The target is an integral membrane protein from a fungus of the order Pleosporales. The site is a long, mostly helical surface, rich in hydrophobic side chains and dotted with polar and charged ones.

Target sequence: MPLSQHRAIPIAASLFGTIFAAFGFNYIFNPQQAFVSSFGFPYPTAPAEQKILDSFCVLYGAKDLFMGTAIFAAAWLGTRKSLGVILLAAGASAGIDGWVVNATVGQGEWNHWGYGSVISVLGGVSLGLLG

The starting design is a 75-residue minibinder that lays two helices along this surface.

Starting sequence: MKRIIGILVFMAVNMMKLQKKVMKLIAEYEKNHGDGSSDDEKKIKKLLKFIKRQMKNWKGFFIIIIIEFIKDTKK

Here is the predicted structure of the unmutated complex.
Amino acid sequence: MPLSQHRAIPIAASLFGTIFAAFGFNYIFNPQQAFVSSFGFPYPTAPAEQKILDSFCVLYGAKDLFMGTAIFAAAWLGTRKSLGVILLAAGASAGIDGWVVNATVGQGEWNHWGYGSVISVLGGVSLGLLG
Amino acid sequence: MKRIIGILVFMAVNMMKLQKKVMKLIAEYEKNHGDGSSDDEKKIKKLLKFIKRQMKNWKGFFIIIIIEFIKDTKK
């Protein structure tokens, strides 16, 4: 049985989809904790600045929900090639997010690159790159 | 699969609308707050720059993902 067709792939992908959804909801409903934890910037106290950050956190959460929805749907309804491309896109997104954090804060990039590298490996396996 | 594509497109369109709102809020903030010579104003300018950079590349990933689902409907 080719590794790309192993049933562990959709199970692992569903786990990542669930994790993305959980982070997405945390950003939407708990923006101050989520933003400070992810990026290390102090959350502003002035109302105009808070409105900007709250709106950005909703957007960031929606992005994670989008990713989670896509990964979960592809794991069970898509082809393994499409799942692989979607997982690589998610990994590339995490890579860019980590790069922006490193460039701006100087730390915290490994939180993004850690899971991004694992999801990228899963994407490569799902594409059939390892058999 | 068409239902999933519809959901993802709906989410992407609404995220792009929200991105425009965030950019508008930033622009209004920068218009209403002058040149930031204080340490606090420098910190908020750095934070706003960070937010703009974070949003810059997400659209491409949304498009790639939606295209993959469209490919799967065509068999």

The structures and outcomes that follow come from computation, so treat them as plausible predictions that no experiment has checked. Each variant makes replacements in the best binder so far, the incumbent, and is compared with it.

L47P/L48K/Q54E/I66V makes predicted binding far weaker. In the starting binder, L47 rests against target F35, F41, P44 and L53, while L48, Q54 and I66 meet target I52, F56/V100 and F66, respectively. The variant cannot be placed reliably on the target. Proline probably disrupts the second helix, and the new charges may sit badly among hydrophobic neighbors, but these effects cannot be separated.

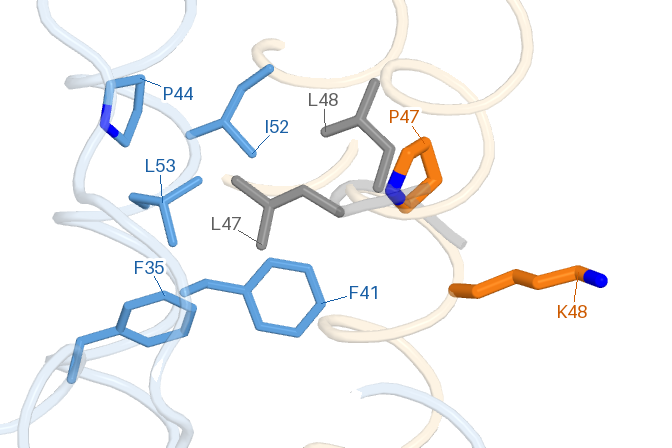
L47P/L48K overlaid on the incumbent's pose, with old side chains in gray, new ones in orange, and target F35, F41, P44, I52 and L53 in blue. In every panel, a dashed line is a polar contact in that particular model; a bond that most other predictions lack is treated as absent in the text.

With L8H/W58V, predicted affinity is far lower. Binder L8 had touched target F66, T69 and A70, and binder W58 had spanned target F56, L59, Y60 and K63. No dependable complex emerges, though valine is plausibly too small to cover the surface that tryptophan did.

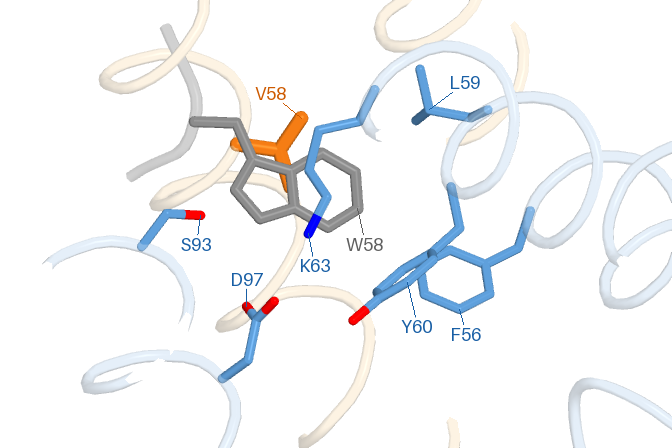
W58V overlaid on the incumbent's pose, near target F56, L59, Y60 and K63.

F61L/E68V leaves the modelled interaction about the same. The new leucine keeps target A89 and reaches M67 but gives up A92, S93 and I96. Valine loses glutamate's hydrogen bond to target S82 while still lying against S82, V85 and I86. The pair is tolerated, and the starting design remains the incumbent.

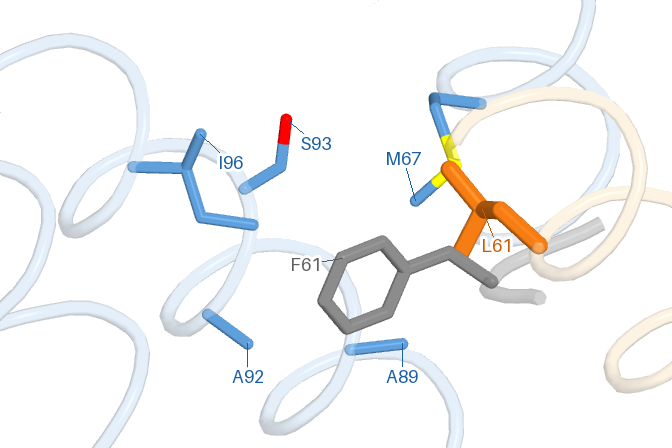
F61L with target M67, A89, A92, S93 and I96.

The modelled interaction gets stronger with I44F/F50Y/F61L/F62M, which becomes the incumbent. Binder I44 had reached only target E49, whereas the larger phenylalanine also covers I52 and L53. At binder position 50, tyrosine leaves target F35, F39 and V101 for W99 and A103, keeping V100 and T104. Binder L61 sits against target M67, A89 and S93, and binder M62 keeps target F66 but loses K63. Hydrogen bonds also appear from binder K46 to the backbone of target A103 and from binder Q54 to target D97. Extra hydrophobic burial at position 44 is a reasonable explanation, although the gain belongs to the whole set.

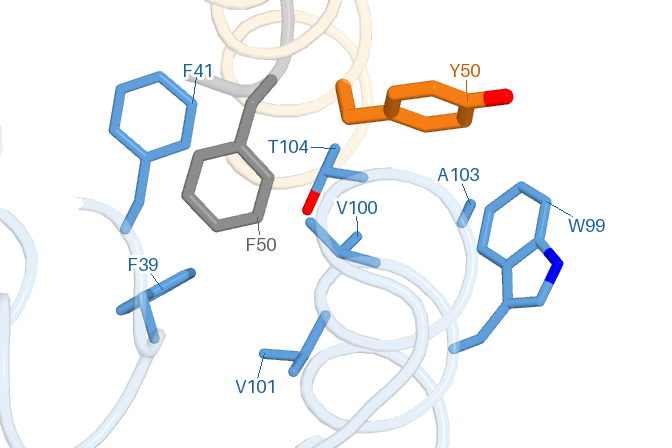
F50Y among target F39, W99, V100, V101, A103 and T104.

For L8F/K46N, predicted binding is much weaker, and the binder's placement becomes uncertain. Phenylalanine may fit poorly where leucine lay against target F66, T69 and A70. Asparagine, shorter than lysine, may also fail to reach the backbone of target A103.

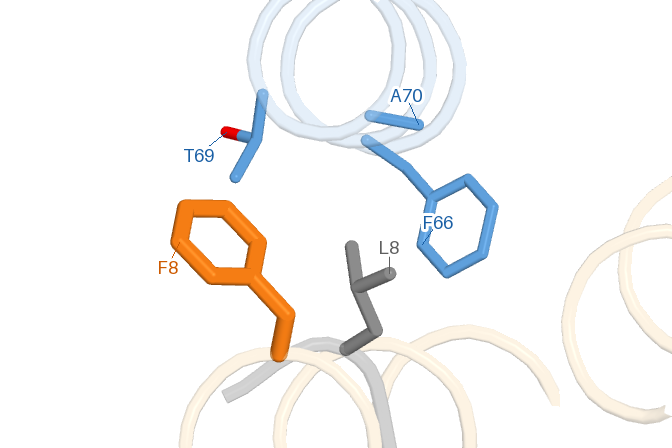
L8F overlaid on the incumbent's pose, beside target F66, T69 and A70.

L8R/L18G/I26T/Y50K lowers predicted affinity sharply and yields no trustworthy arrangement. Judging from the incumbent, it puts positive charges against target F66 and the W99/V100 patch, removes the side chain covering target V58 and L59, and offers target I52 a smaller, more polar partner. Glycine may loosen the first helix as well.

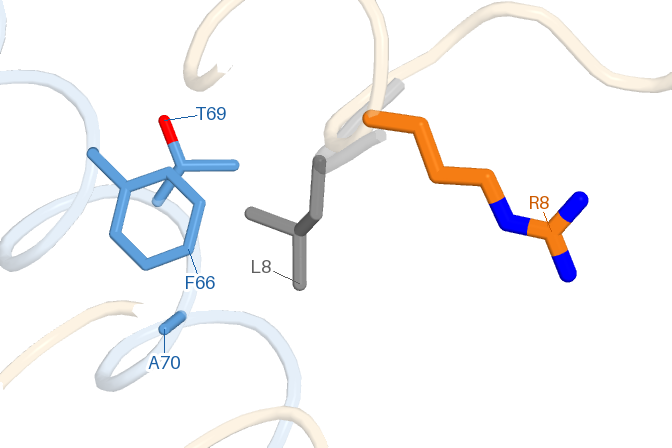
L8R overlaid on the incumbent's pose, with target F66, T69 and A70.

Predicted binding is essentially unchanged by Q19M/K75N. Methionine settles against target L59, which glutamine only grazed, and the binder's last residue loses its faint contact with target T79. Elsewhere, binder K46 loses its hydrogen bond and binder Y50 slips off target W99 and T104. Gains and losses may cancel, and neither replacement is kept.

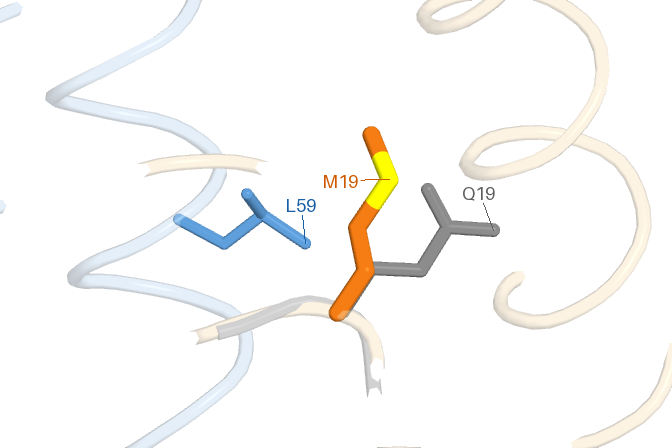
Q19M beside target L59.

F44Q/F69I makes the modelled interaction weaker. Glutamine retains target E49 but loses I52 and L53. Isoleucine retains target I86 but no longer reaches A70, A73 or A74. Alanines leave room on a helix surface for a large partner, which may be why a ring suits binder position 69. Both replacements shrink hydrophobic coverage, so either could contribute.

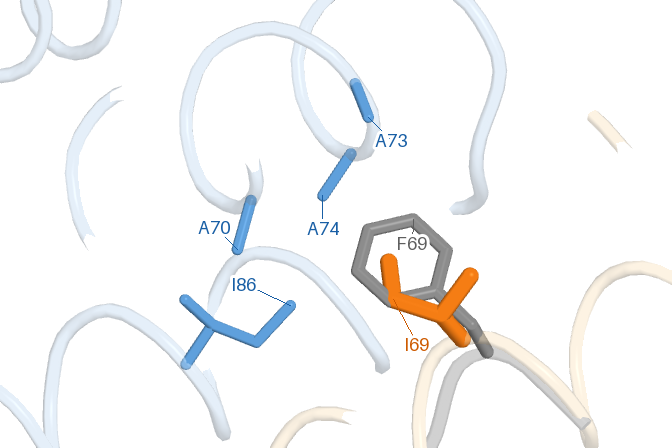
F69I with target A70, A73, A74 and I86.

Predicted affinity is far lower for L25F/F44L. In the incumbent, binder L25 lies on target K51 and I52, and binder F44 shares I52 from the other helix. Moving the bulk from one position to the other may spoil their joint fit, but there is no reliable structure to confirm it.

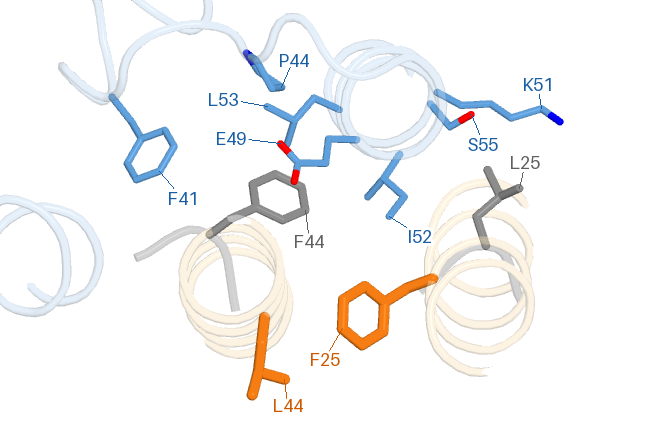
L25F/F44L overlaid on the incumbent's pose, near target E49, K51, I52 and L53.

L25F/D72N also gives far weaker predicted binding, with no settled placement. Binder D72 had hydrogen-bonded to the backbone of target T79 and the side chains of T79 and S82, a network that neutral asparagine may support less well. L25F appears in both this variant and the previous one, which makes it a suspect without proving it responsible.

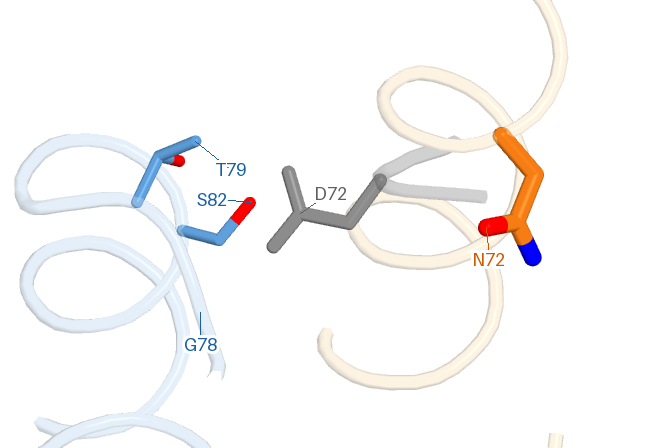
D72N overlaid on the incumbent's pose, beside target G78, T79 and S82.

With M15I/L25Q/L47M/L61K, the modelled interaction gets weaker. Binder I15 keeps target L59, A62 and F66 but loses K63, while binder M47 preserves the contacts with target F35 and F41. Glutamine at 25 trades target I52 for a hydrogen bond to S55, and lysine at 61 trades its packing against target M67, A89 and S93 for a hydrogen bond to S93. Binder K46 also loses its bond. The new polar contacts apparently do not repay what is lost.

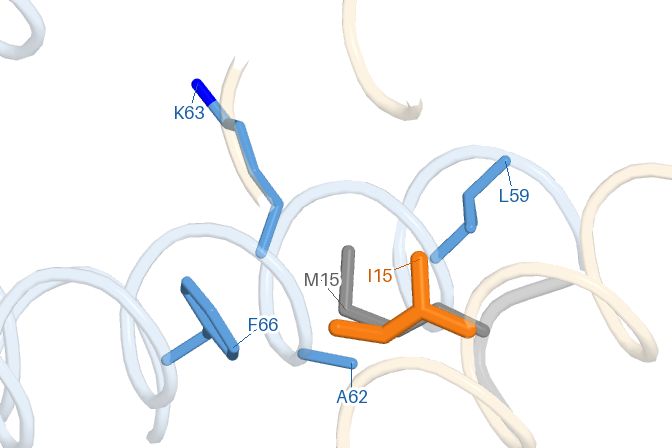
M15I with target L59, A62, K63 and F66.

M15H/F44Y/K46R/F69Y brings a large drop in predicted affinity. The model cannot position this variant with confidence, so the old contacts are the only guide. Histidine adds polarity near target L59 and F66, the tyrosines add hydroxyls near target I52/L53 and the alanine patch, and arginine may alter the bond to target A103. Burying polar groups without partners is one possible cost.

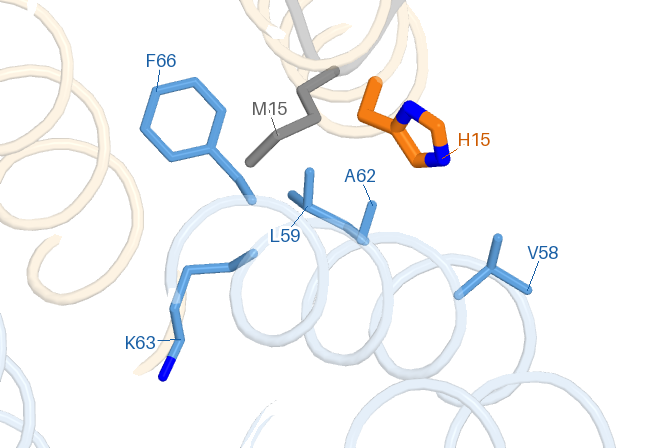
M15H overlaid on the incumbent's pose, among target V58, L59, A62, K63 and F66.

The modelled interaction is much weaker for I26Y/F44Y/L47E/K75R, again without a credible complex. Glutamate would put a charge where leucine met target F35 and F41, and the tyrosines could crowd each other around target I52. Binder K75 had only brushed target T79, so its replacement seems a less likely cause.

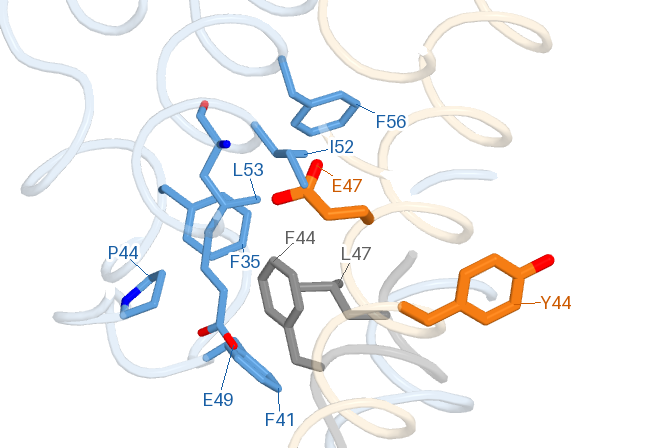
F44Y/L47E overlaid on the incumbent's pose, near target F35, F41, E49, I52 and L53.

R53I/Q54A raises predicted affinity, and both replacements are carried forward. Isoleucine lies against target W99 as arginine did, but offers the ring an uncharged, hydrophobic partner. Alanine gives up glutamine's hydrogen bond to target D97 and only skims I96 and V100. Elsewhere, binder Q19 and V22 gain contacts with target L59 and F56, respectively, although binder E41 comes close to the like-charged target E49. The contacts do not clearly explain the gain; alanine's preference for helices may contribute.

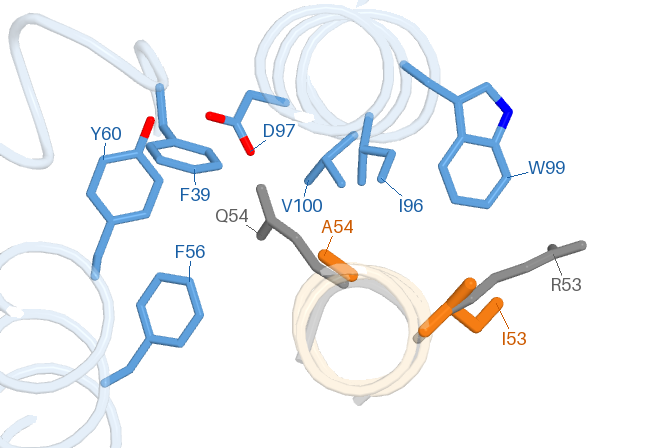
R53I/Q54A with target F56, I96, D97, W99 and V100.

L8H/M15F makes predicted binding stronger and becomes the incumbent. Histidine keeps leucine's contacts with target F66, T69 and A70, and adds hydrogen bonds to T69 and the backbone of A70. Phenylalanine lies on target L59 and K63, losing methionine's contact with A62. Histidine may suit this spot because it finds polar partners without sacrificing packing. Its presence here suggests that W58V drove the earlier loss with L8H/W58V, though the surrounding binder has since changed.

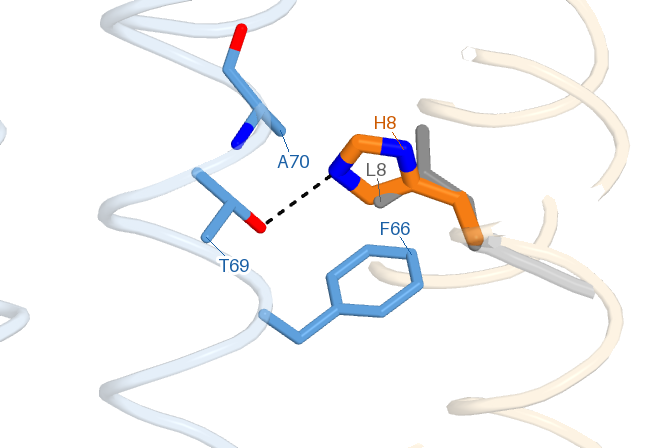
L8H with target F66, T69 and A70.

With Q19M/G60A, predicted affinity is far lower, and the incumbent stays. Methionine touches target L59 just as glutamine did, and binder position 60 has no lasting target contact before or after. The losses lie farther away: binder M1 leaves target L77, binder I4 leaves target A73, and binder H8 loses its hydrogen bond to target T69. Q19M was tolerated in an earlier background, and the local contacts do not explain so large a drop.

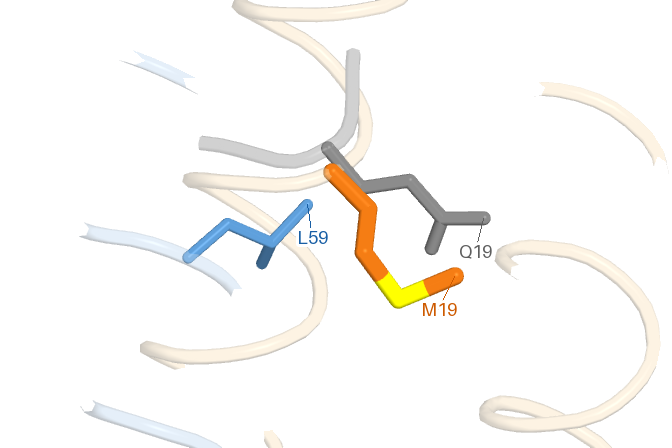
Q19M next to target L59.

The best design overall carries L8H/M15F/I44F/F50Y/R53I/Q54A/F61L/F62M. Its predicted binding is far stronger than that of the starting design, and its interface is modelled with confidence.

Final sequence: MKRIIGIHVFMAVNFMKLQKKVMKLIAEYEKNHGDGSSDDEKKFKKLLKYIKIAMKNWKGLMIIIIIEFIKDTKK

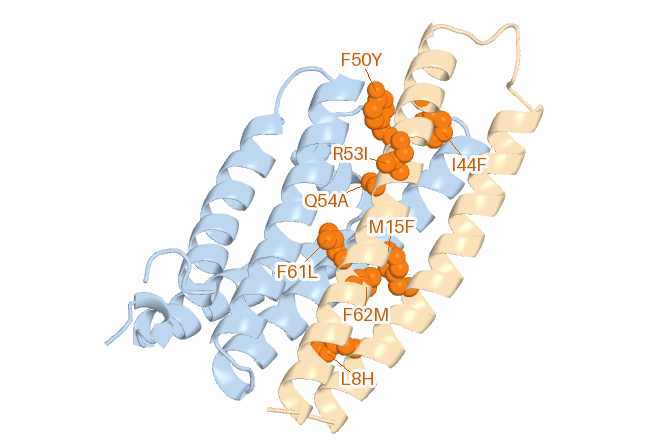
The whole final complex, with the target in pale blue, the binder in pale orange and side chains that differ from the start as orange spheres.

For this target, the predictions favor broad hydrophobic coverage from both binder helices. On the first, that means F15 and L18 around target L59, with aliphatic L25 and I26 against target I52. On the second, it means F44 over target I52 and L53, a nonpolar residue at 47 against target F35 and F41, and Y50 and I53 at target W99, accompanied by a small A54. Farther along, the favored binder has a large W58 beside target F56 and Y60, leucine or phenylalanine at 61 near target A89, M62 and I65 on target F66, and F69 over the target's alanine patch.

Polar side chains are favored where they make hydrogen bonds while preserving packing, as binder H8 does at target T69 and A70, and binder D72 does at target T79 and S82. Because the replacements came in groups, the warnings for individual positions are inferences. The predictions argue against proline or glycine in place of the helices' contacting leucines, charges at binder positions 8, 47, 50 and 61, added bulk at 25 and 26, and shrinking the rings at 44, 58 and 69 or adding hydroxyls to those at 44 and 69.